The starting design is a 93-residue minibinder that lays a sheet of strands against bacterial large ribosomal subunit protein bL21.

Target sequence: MDKFAVIRIGGKQYRVSEGEEILVDKLTDLKTLPEVLLIADGEKVEIGKPVLTKSKVTLKVVTEVEKGEKIDIFKYKAKSRERRHVGFRPKYTRLLVQKISN

Starting binder: GIDEKVKNLMERLAKKYGMTPLFQKPDAYALMLNVSKDPKIKSVVFLIAQKDKETGKWEYAIYFTYDKKSTKEEEREKEKIAKESKEEFNKLQ

Co-folded model of the target and the binder:
């Protein structure tokens, strides 16, 4: 099993490995540091309670804002009983996972 | 004793859902399952039981990881596993 970490950033959790790019929900503060919840390195697994304060996952911002594919949303106005078709593109920040250190 | 009941529960959960044991110590257990058929999609549920050294009580935590390509069915499966396992864990207390 390759070395990986579970991090929390921007309110969601991601399983990450060194050298991977991940898409996270758009970060309002690009200096936001991830919390490390778990690190697995073969048989050596460390589990936070809830976080591993001595562990670091180094991230590099690759793209500040990356728009996803458009999705269709229906808005409903209860009093008018009108439906509207609204397009929406979710926004992400693309990050490179540079280093997972225990 | 409670320690043996927690051990047996985590072993049963691993078999029931096909989860991978990441960590098995007398005072801590962690199970992992990626619910996606595509291993590049990191839609993962973790079930974690840890014994508090000061109180002797077992604490249970569940983490989901997010992937934008995960399906609604996969998200529901993680939620089902979490709910069922928590109910079983709570019955031990």
């Amino acid at each position: 099993m390759d070395k990986f970490a579970v991090i929390r950033i921007g309110g969601k959790q991601y399983r990450v490995s060194e050298g991977e790019e991940i898409l996270v929900d758009k970060l309002t503060d690009l200096k936001t540091l991830p919390e490390v919840l778990l690190i697995a390195d073969g048989e050596k697994v460390e589990i936070g309670k809830p976080v591993l304060t001595k562990s670091k996952v180094t991230l590099k911002v690759v793209t500040e804002v990356e728009k996803g594919e458009k999705i269709d949303i229906f808005k409903y106005k209860a009093k008018s009983r009108e439906r509207r078709h609204v397009g929406f593109r979710p926004k992400y920040t693309r990050l490179l996972v540079q280093k997972i250190s225990n | 004793g409670i320690d043996e009941k927690v051990k047996n529960l985590m072993e049963r959960l691993a078999k029931k859902y096909g989860m991978t044991p990441l960590f098995q110590k007398p005072d801590a257990y962690a199970l992992m399952l990626n619910v996606s058929k595509d291993p590049k999609i990191k839609s993962v549920v973790f079930l974690i039981a840890q014994k508090d050294k000061e109180t002797g009580k077992w604490e249970y935590a569940i983490y989901f990881t997010y992937d934008k390509k995960s399906t609604k069915e996969e998200e529901r499966e993680k939620e089902k596993i979490a709910k069922e396992s928590k109910e079983e864990f709570n019955k031990l207390q």

All structures and outcomes here are computed rather than measured, so real binding may differ.

In the middle of the interface, binder Phe46 rests on target Phe4 and Val6, and binder Tyr63 on target Leu37. To one side, binder Phe23, Ile48 and Gln50 gather around target Ile47. To the other, binder Tyr66 forms a backbone hydrogen bond with target Gln13. Each candidate carries substitutions in the binder and is compared with the baseline, the best design so far.

Is p.Lys68Ile worth keeping? Yes, predicted binding improves greatly. Both the old and new loop residues lie against target Leu23 and Tyr92, and these largely nonpolar partners probably suit a branched hydrocarbon better than a flexible, charged lysine. Ile68 joins the baseline.

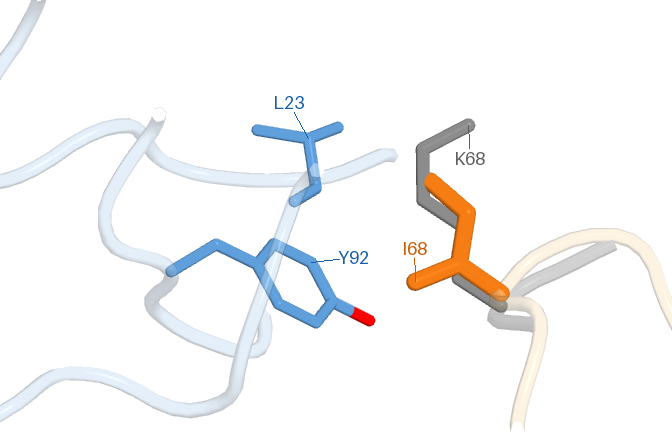
The substitution p.Lys68Ile beside target Leu23 and Tyr92, with the old side chain gray, the new one orange and target residues blue. Only one of the repeated predictions is pictured each time, with dashes for its possible hydrogen bonds; the discussion ignores those that don't recur across predictions.

Would p.Phe64Arg make the binder better? Probably, yes, and by a wide margin. The contacts don't explain why, since both residues only graze target Gln13 from the fourth strand, and binder Thr65 loses touch with target Val6. Arg64 is carried forward.

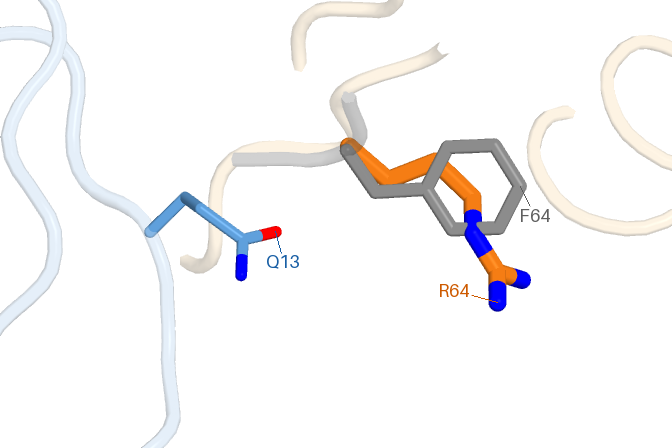
The substitution p.Phe64Arg near target Gln13.

Will p.Lys51Gln let the binder engage the target more strongly? No, it is predicted to bind about as strongly. Neither residue keeps up a contact with the target from this third-strand position, so the charge seems to matter little. The baseline stays.

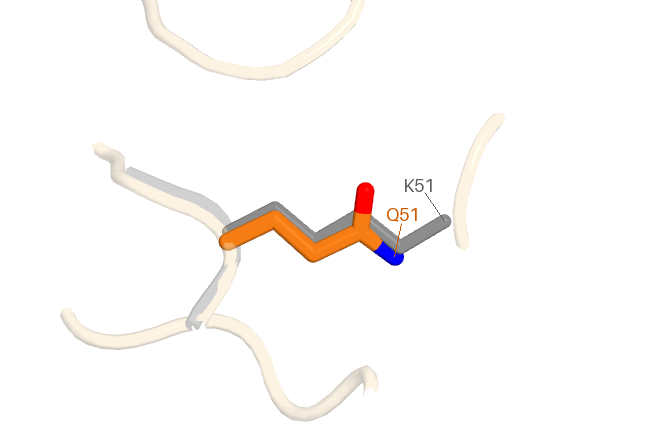
The substitution p.Lys51Gln, with no target residue close enough to show.

Do p.Ala30Leu, p.Val44Glu and p.Ile48Ala together hurt or help? They help predicted binding. Ala30 only brushes target Ile47, whereas the longer Leu30 reaches from the second strand to hydrophobic target Leu38 and Val45. On the third strand, Glu44 turns valine's marginal contact with target Arg15 into packing and a salt bridge, while the smaller Ala48 still meets target Ile47.

The binder also shifts: its Phe23 leaves target Ile47 and picks up Gly42, Glu43 and Lys44, and its Thr65 leaves target Gln13. No substitution can be credited alone, and all three enter the baseline.

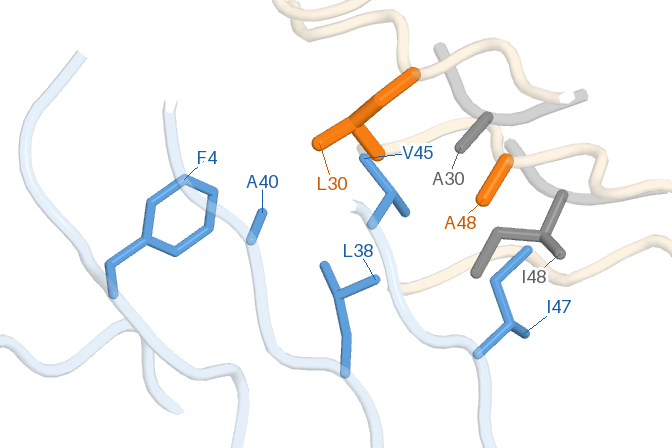
The substitutions p.Ala30Leu and p.Ile48Ala with target Phe4, Leu38, Ala40, Val45 and Ile47.

What does p.Tyr63Leu do to target engagement? Probably nothing much. Leucine keeps the fourth strand packed against target Val6, Leu37 and Leu38, which may be enough, although tyrosine's hydrogen bond to the Leu37 backbone disappears and binder Leu30 loses its contacts. Tyr63 stays.

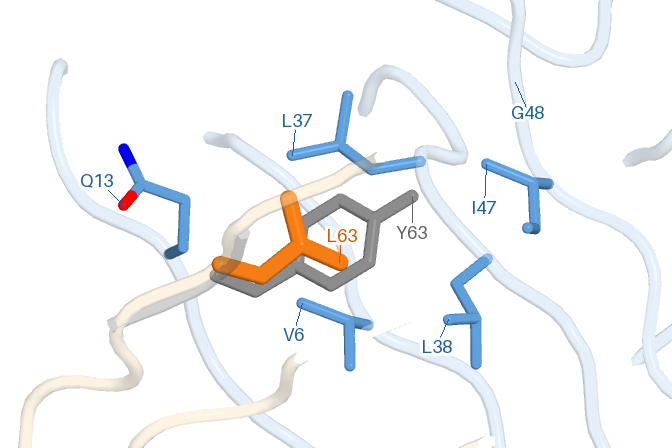
The substitution p.Tyr63Leu with target Val6, Leu37, Leu38 and their neighbors.

If p.Tyr66Phe were adopted, would it be worth keeping? Not especially; modelled binding barely changes. Phenylalanine preserves this loop's packing on target Lys12 and Tyr14 and its backbone bond to Gln13, suggesting that the hydroxyl is dispensable. The baseline keeps tyrosine.

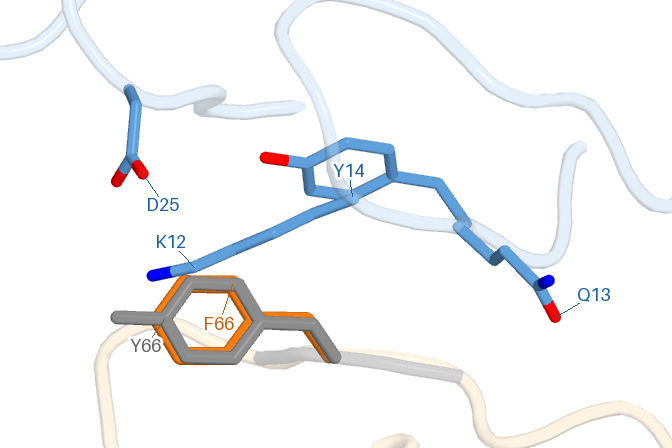
The substitution p.Tyr66Phe with target Lys12, Gln13, Tyr14 and Asp25.

Would p.Lys42Ile, p.Glu44Gln and p.Phe46Ser make a better binder? Probably not; this candidate looks worse and is set aside. In the loop, Ile42 still touches target Arg15 but lacks lysine's hydrogen bond to that backbone and its salt bridge to target Glu20. Gln44 offers Arg15 a hydrogen bond in place of a salt bridge, and little Ser46 loses the ring's contacts with target Phe4, Val6 and Arg15. Lost charge pairing, lost packing or both could be responsible.

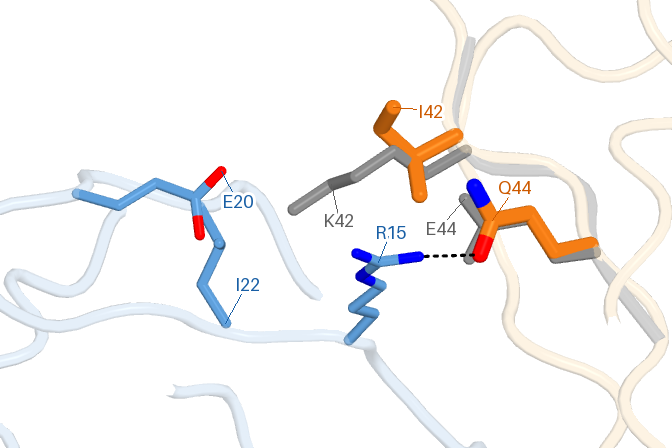
The substitutions p.Lys42Ile and p.Glu44Gln with target Arg15, Glu20 and Ile22.

Will p.Tyr66Met give a stronger hold on the target? No, the expected hold is about the same, and the baseline stands. Methionine also lies along target Lys12 and Tyr14 with the Gln13 backbone bond intact, so even the aromatic ring appears optional.

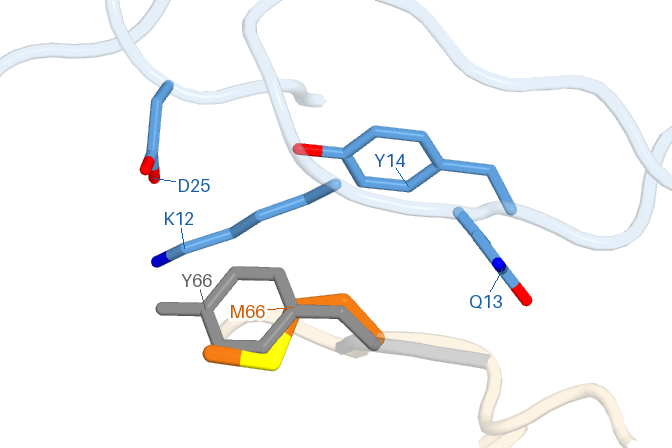
The substitution p.Tyr66Met with target Lys12, Gln13, Tyr14 and Asp25.

Does p.Tyr66Arg hurt or help binding? Neither, by prediction. Arginine keeps tyrosine's contacts and adds a salt bridge to target Asp25, but it also brings positive charge close to target Lys12. The attraction and repulsion may offset each other. Tyr66 remains.

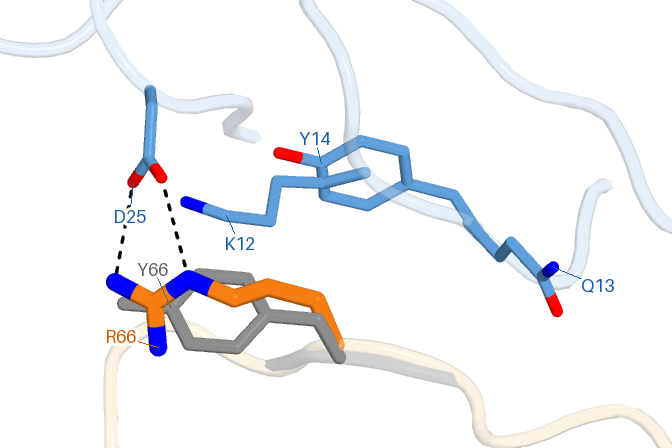
The substitution p.Tyr66Arg with target Lys12, Gln13, Tyr14 and Asp25.

What should we expect from p.Thr65Ile? Probably no change in engagement. Both branched side chains sit against target Val6, Tyr14 and Arg15. Binder Tyr66 gains a hydrogen bond to target Asp25, while binder Glu59 loses a salt bridge to target Lys49 and some packing slips elsewhere. The baseline keeps Thr65.

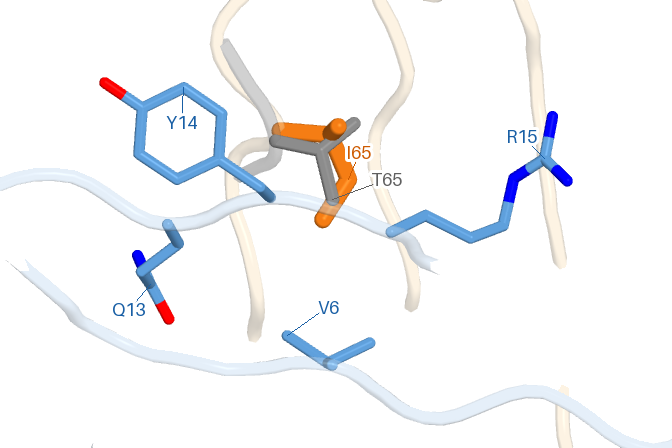
The substitution p.Thr65Ile with target Val6, Gln13, Tyr14 and Arg15.

Are p.Phe23Asp, p.Ala49Val and p.Tyr66Gln worth adopting together? No, predicted binding declines. On the first strand, Phe23 covers target Gly42 through Val45, whereas Asp23 reaches only Val45. Val49 loses alanine's faint touch on target Ile47, and Gln66 retains tyrosine's contacts. Putting an acid where a ring lay against target Glu43 is a plausible cost, but it is not tested alone, and binder Lys42 also loses its hydrogen bond and salt bridge.

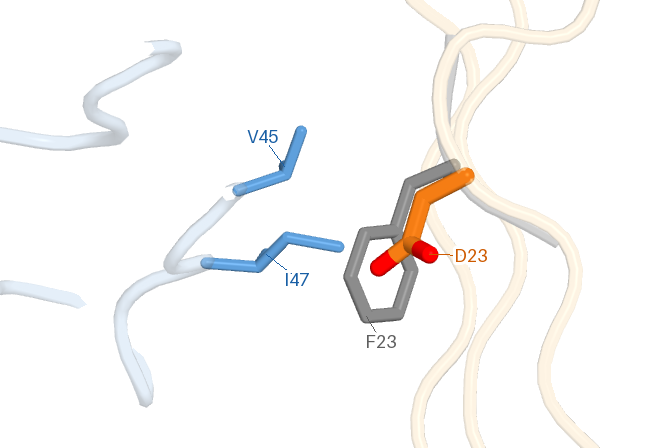
The substitution p.Phe23Asp near target Val45 and Ile47, with the old binder laid onto the new pose.

Would p.Lys42Trp, p.Asp52Gln and p.Arg64Asn improve the binder? Probably not; it looks worse, so the baseline holds. Trp42 leans on target Arg15 without lysine's bond to that backbone or its salt bridge to target Glu20. Gln52 replaces a salt bridge to target Lys49 with a hydrogen bond, while Asn64 keeps the backbone hydrogen bond that Arg64 now makes to target Gln13. All three remove a charge, and their effects can't be separated.

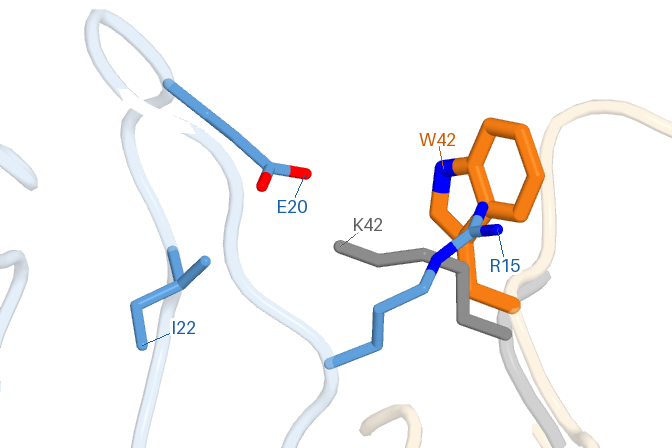
The substitution p.Lys42Trp with target Arg15, Glu20 and Ile22.

Will p.Gln50Tyr, p.Glu59Lys and p.Tyr66Gln strengthen engagement? No, it is predicted to weaken, and the candidate is dropped. Gln50 hydrogen-bonds to the backbone of target Val45 and Ile47, whereas Tyr50 rests on target Lys49 instead. Lys59 loses glutamate's packing and salt bridge with that same lysine, which may now repel it. Gln66 preserves the old contacts, making the other two likelier causes.

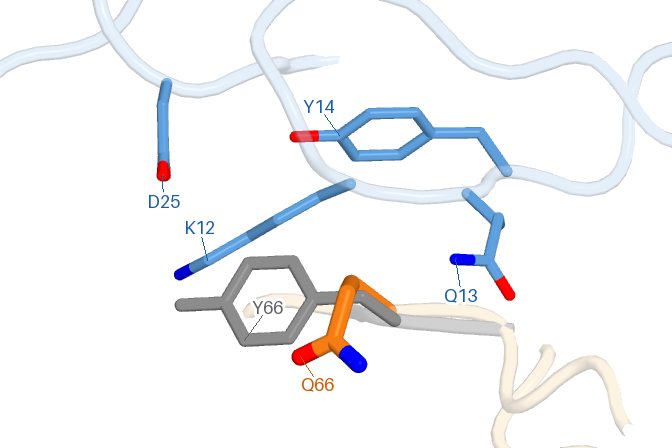
The substitution p.Tyr66Gln with target Lys12, Gln13, Tyr14 and Asp25.

Do p.Leu22Val, p.Tyr66Pro and p.Ile68Ala help or hurt? They hurt modelled binding and are not kept. Val22 meets target Met1 and Phe4 as leucine does. Pro66, which has no backbone NH to donate, loses the bond with target Gln13 as well as contact with Lys12. Ala68 still touches target Tyr92 but falls short of Leu23. Either loop change could account for the decline.

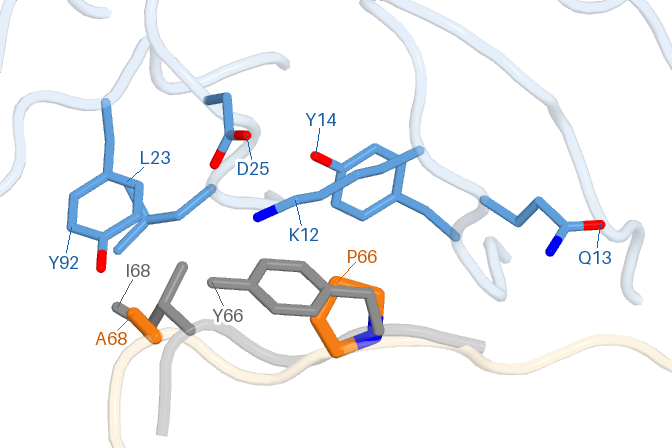
The substitutions p.Tyr66Pro and p.Ile68Ala with target Lys12, Gln13, Tyr14, Leu23, Asp25 and Tyr92.

How does p.Ala49Phe affect engagement? Probably very little. Despite its bulk, phenylalanine only skims target Ile47, just as alanine does, so this position seems poorly placed to add packing. Ala49 stays.

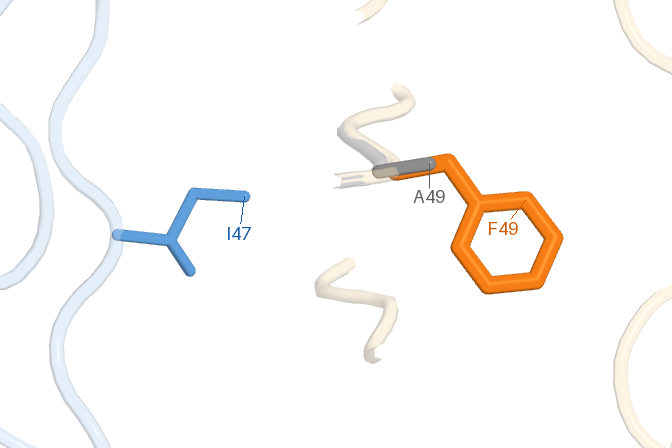
The substitution p.Ala49Phe near target Ile47.

Would p.Leu22Met, p.Gln50Val and p.Tyr63Trp be worth keeping? No, predicted binding falls sharply. Met22 keeps leucine's contacts with target Met1 and Phe4. Val50 touches target Ile47 and Lys49 but cannot make glutamine's hydrogen bonds. Trp63 keeps packing on target Leu37 and Leu38 and gains Ile47, but loses Val6 and the bond to the Leu37 backbone. The larger ring may fit poorly, or the combined loss of hydrogen bonds may be too much.

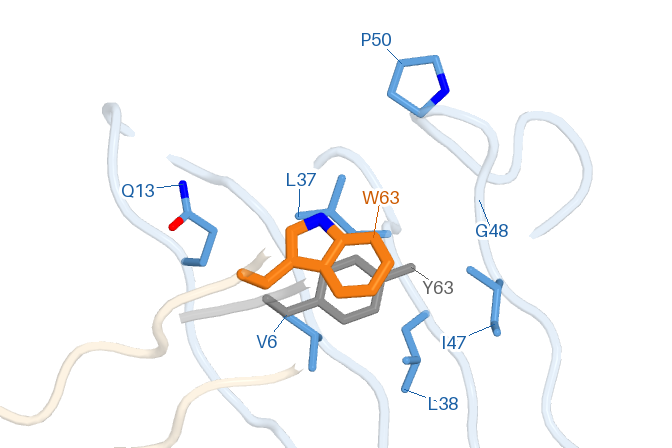
The substitution p.Tyr63Trp with target Val6, Leu37, Leu38, Ile47 and their neighbors.

Would p.Gln50Ser make the binder better? Probably not; it looks unchanged, and Gln50 stays. Serine remains against target Ile47 without the bonds to the Val45 and Ile47 backbone. Losing those bonds alone is therefore unlikely to explain the candidates carrying Tyr50 or Val50.

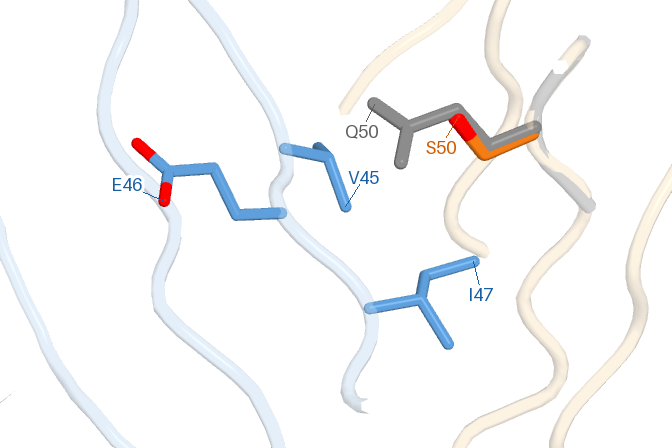
The substitution p.Gln50Ser with target Val45, Glu46 and Ile47.

Will p.Arg64Lys let the binder engage more strongly? No, computed engagement is about equal, so Arg64 remains. The backbone hydrogen bond to target Gln13 survives. Perhaps a long, positively charged side chain suits this spot better than phenylalanine, though no charge partner appears on the target.

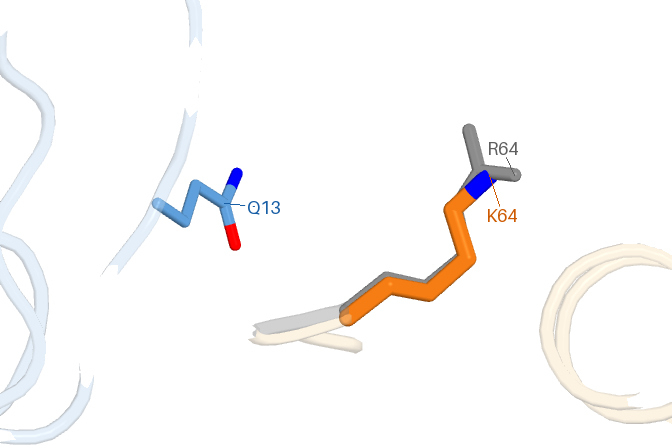
The substitution p.Arg64Lys near target Gln13.

The best design overall carries p.Ala30Leu, p.Val44Glu, p.Ile48Ala, p.Phe64Arg and p.Lys68Ile. It is predicted to bind far better than the start, with a confidently modelled interface.

Final binder: GIDEKVKNLMERLAKKYGMTPLFQKPDAYLLMLNVSKDPKIKSEVFLAAQKDKETGKWEYAIYRTYDIKSTKEEEREKEKIAKESKEEFNKLQ

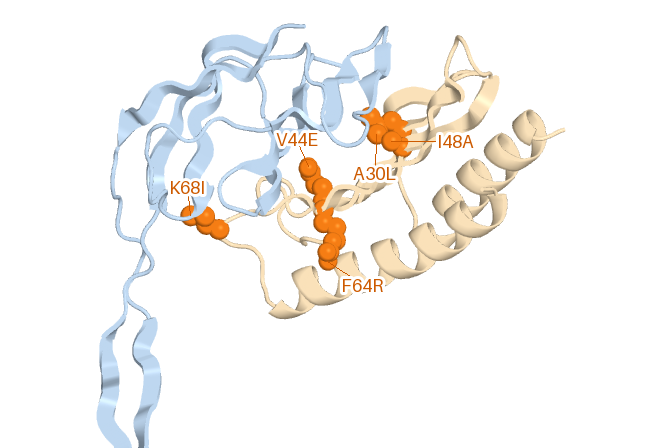
The final complex, with the target pale blue, the binder pale orange and side chains that differ from the start as orange spheres.

For this target, the predictions favor hydrophobic packing bordered by matched charges. The clearest preferences are isoleucine at binder position 68, against target Leu23 and Tyr92, and arginine or lysine at binder position 64. Binder Leu22, Phe23, Leu30, Phe46 and a tyrosine or leucine at 63 cover the patch around target Phe4, Val6, Leu37, Leu38 and Val45. At its edges, binder Lys42 pairs with target Glu20, binder Glu44 with target Arg15, and binder Asp52 and Glu59 with target Lys49, although these pairs are probed directly only by grouped substitutions.

Binder position 66 accepts varied side chains that preserve its backbone bond, and the single changes at 49, 50, 51 and 65 make little difference. The predictions argue against lysine at 68 and phenylalanine at 64. With less certainty about individual causes, they also disfavor stripping the salt bridges, swapping Phe23 or Phe46 for small polar residues, and placing proline at 66 or tryptophan at 63.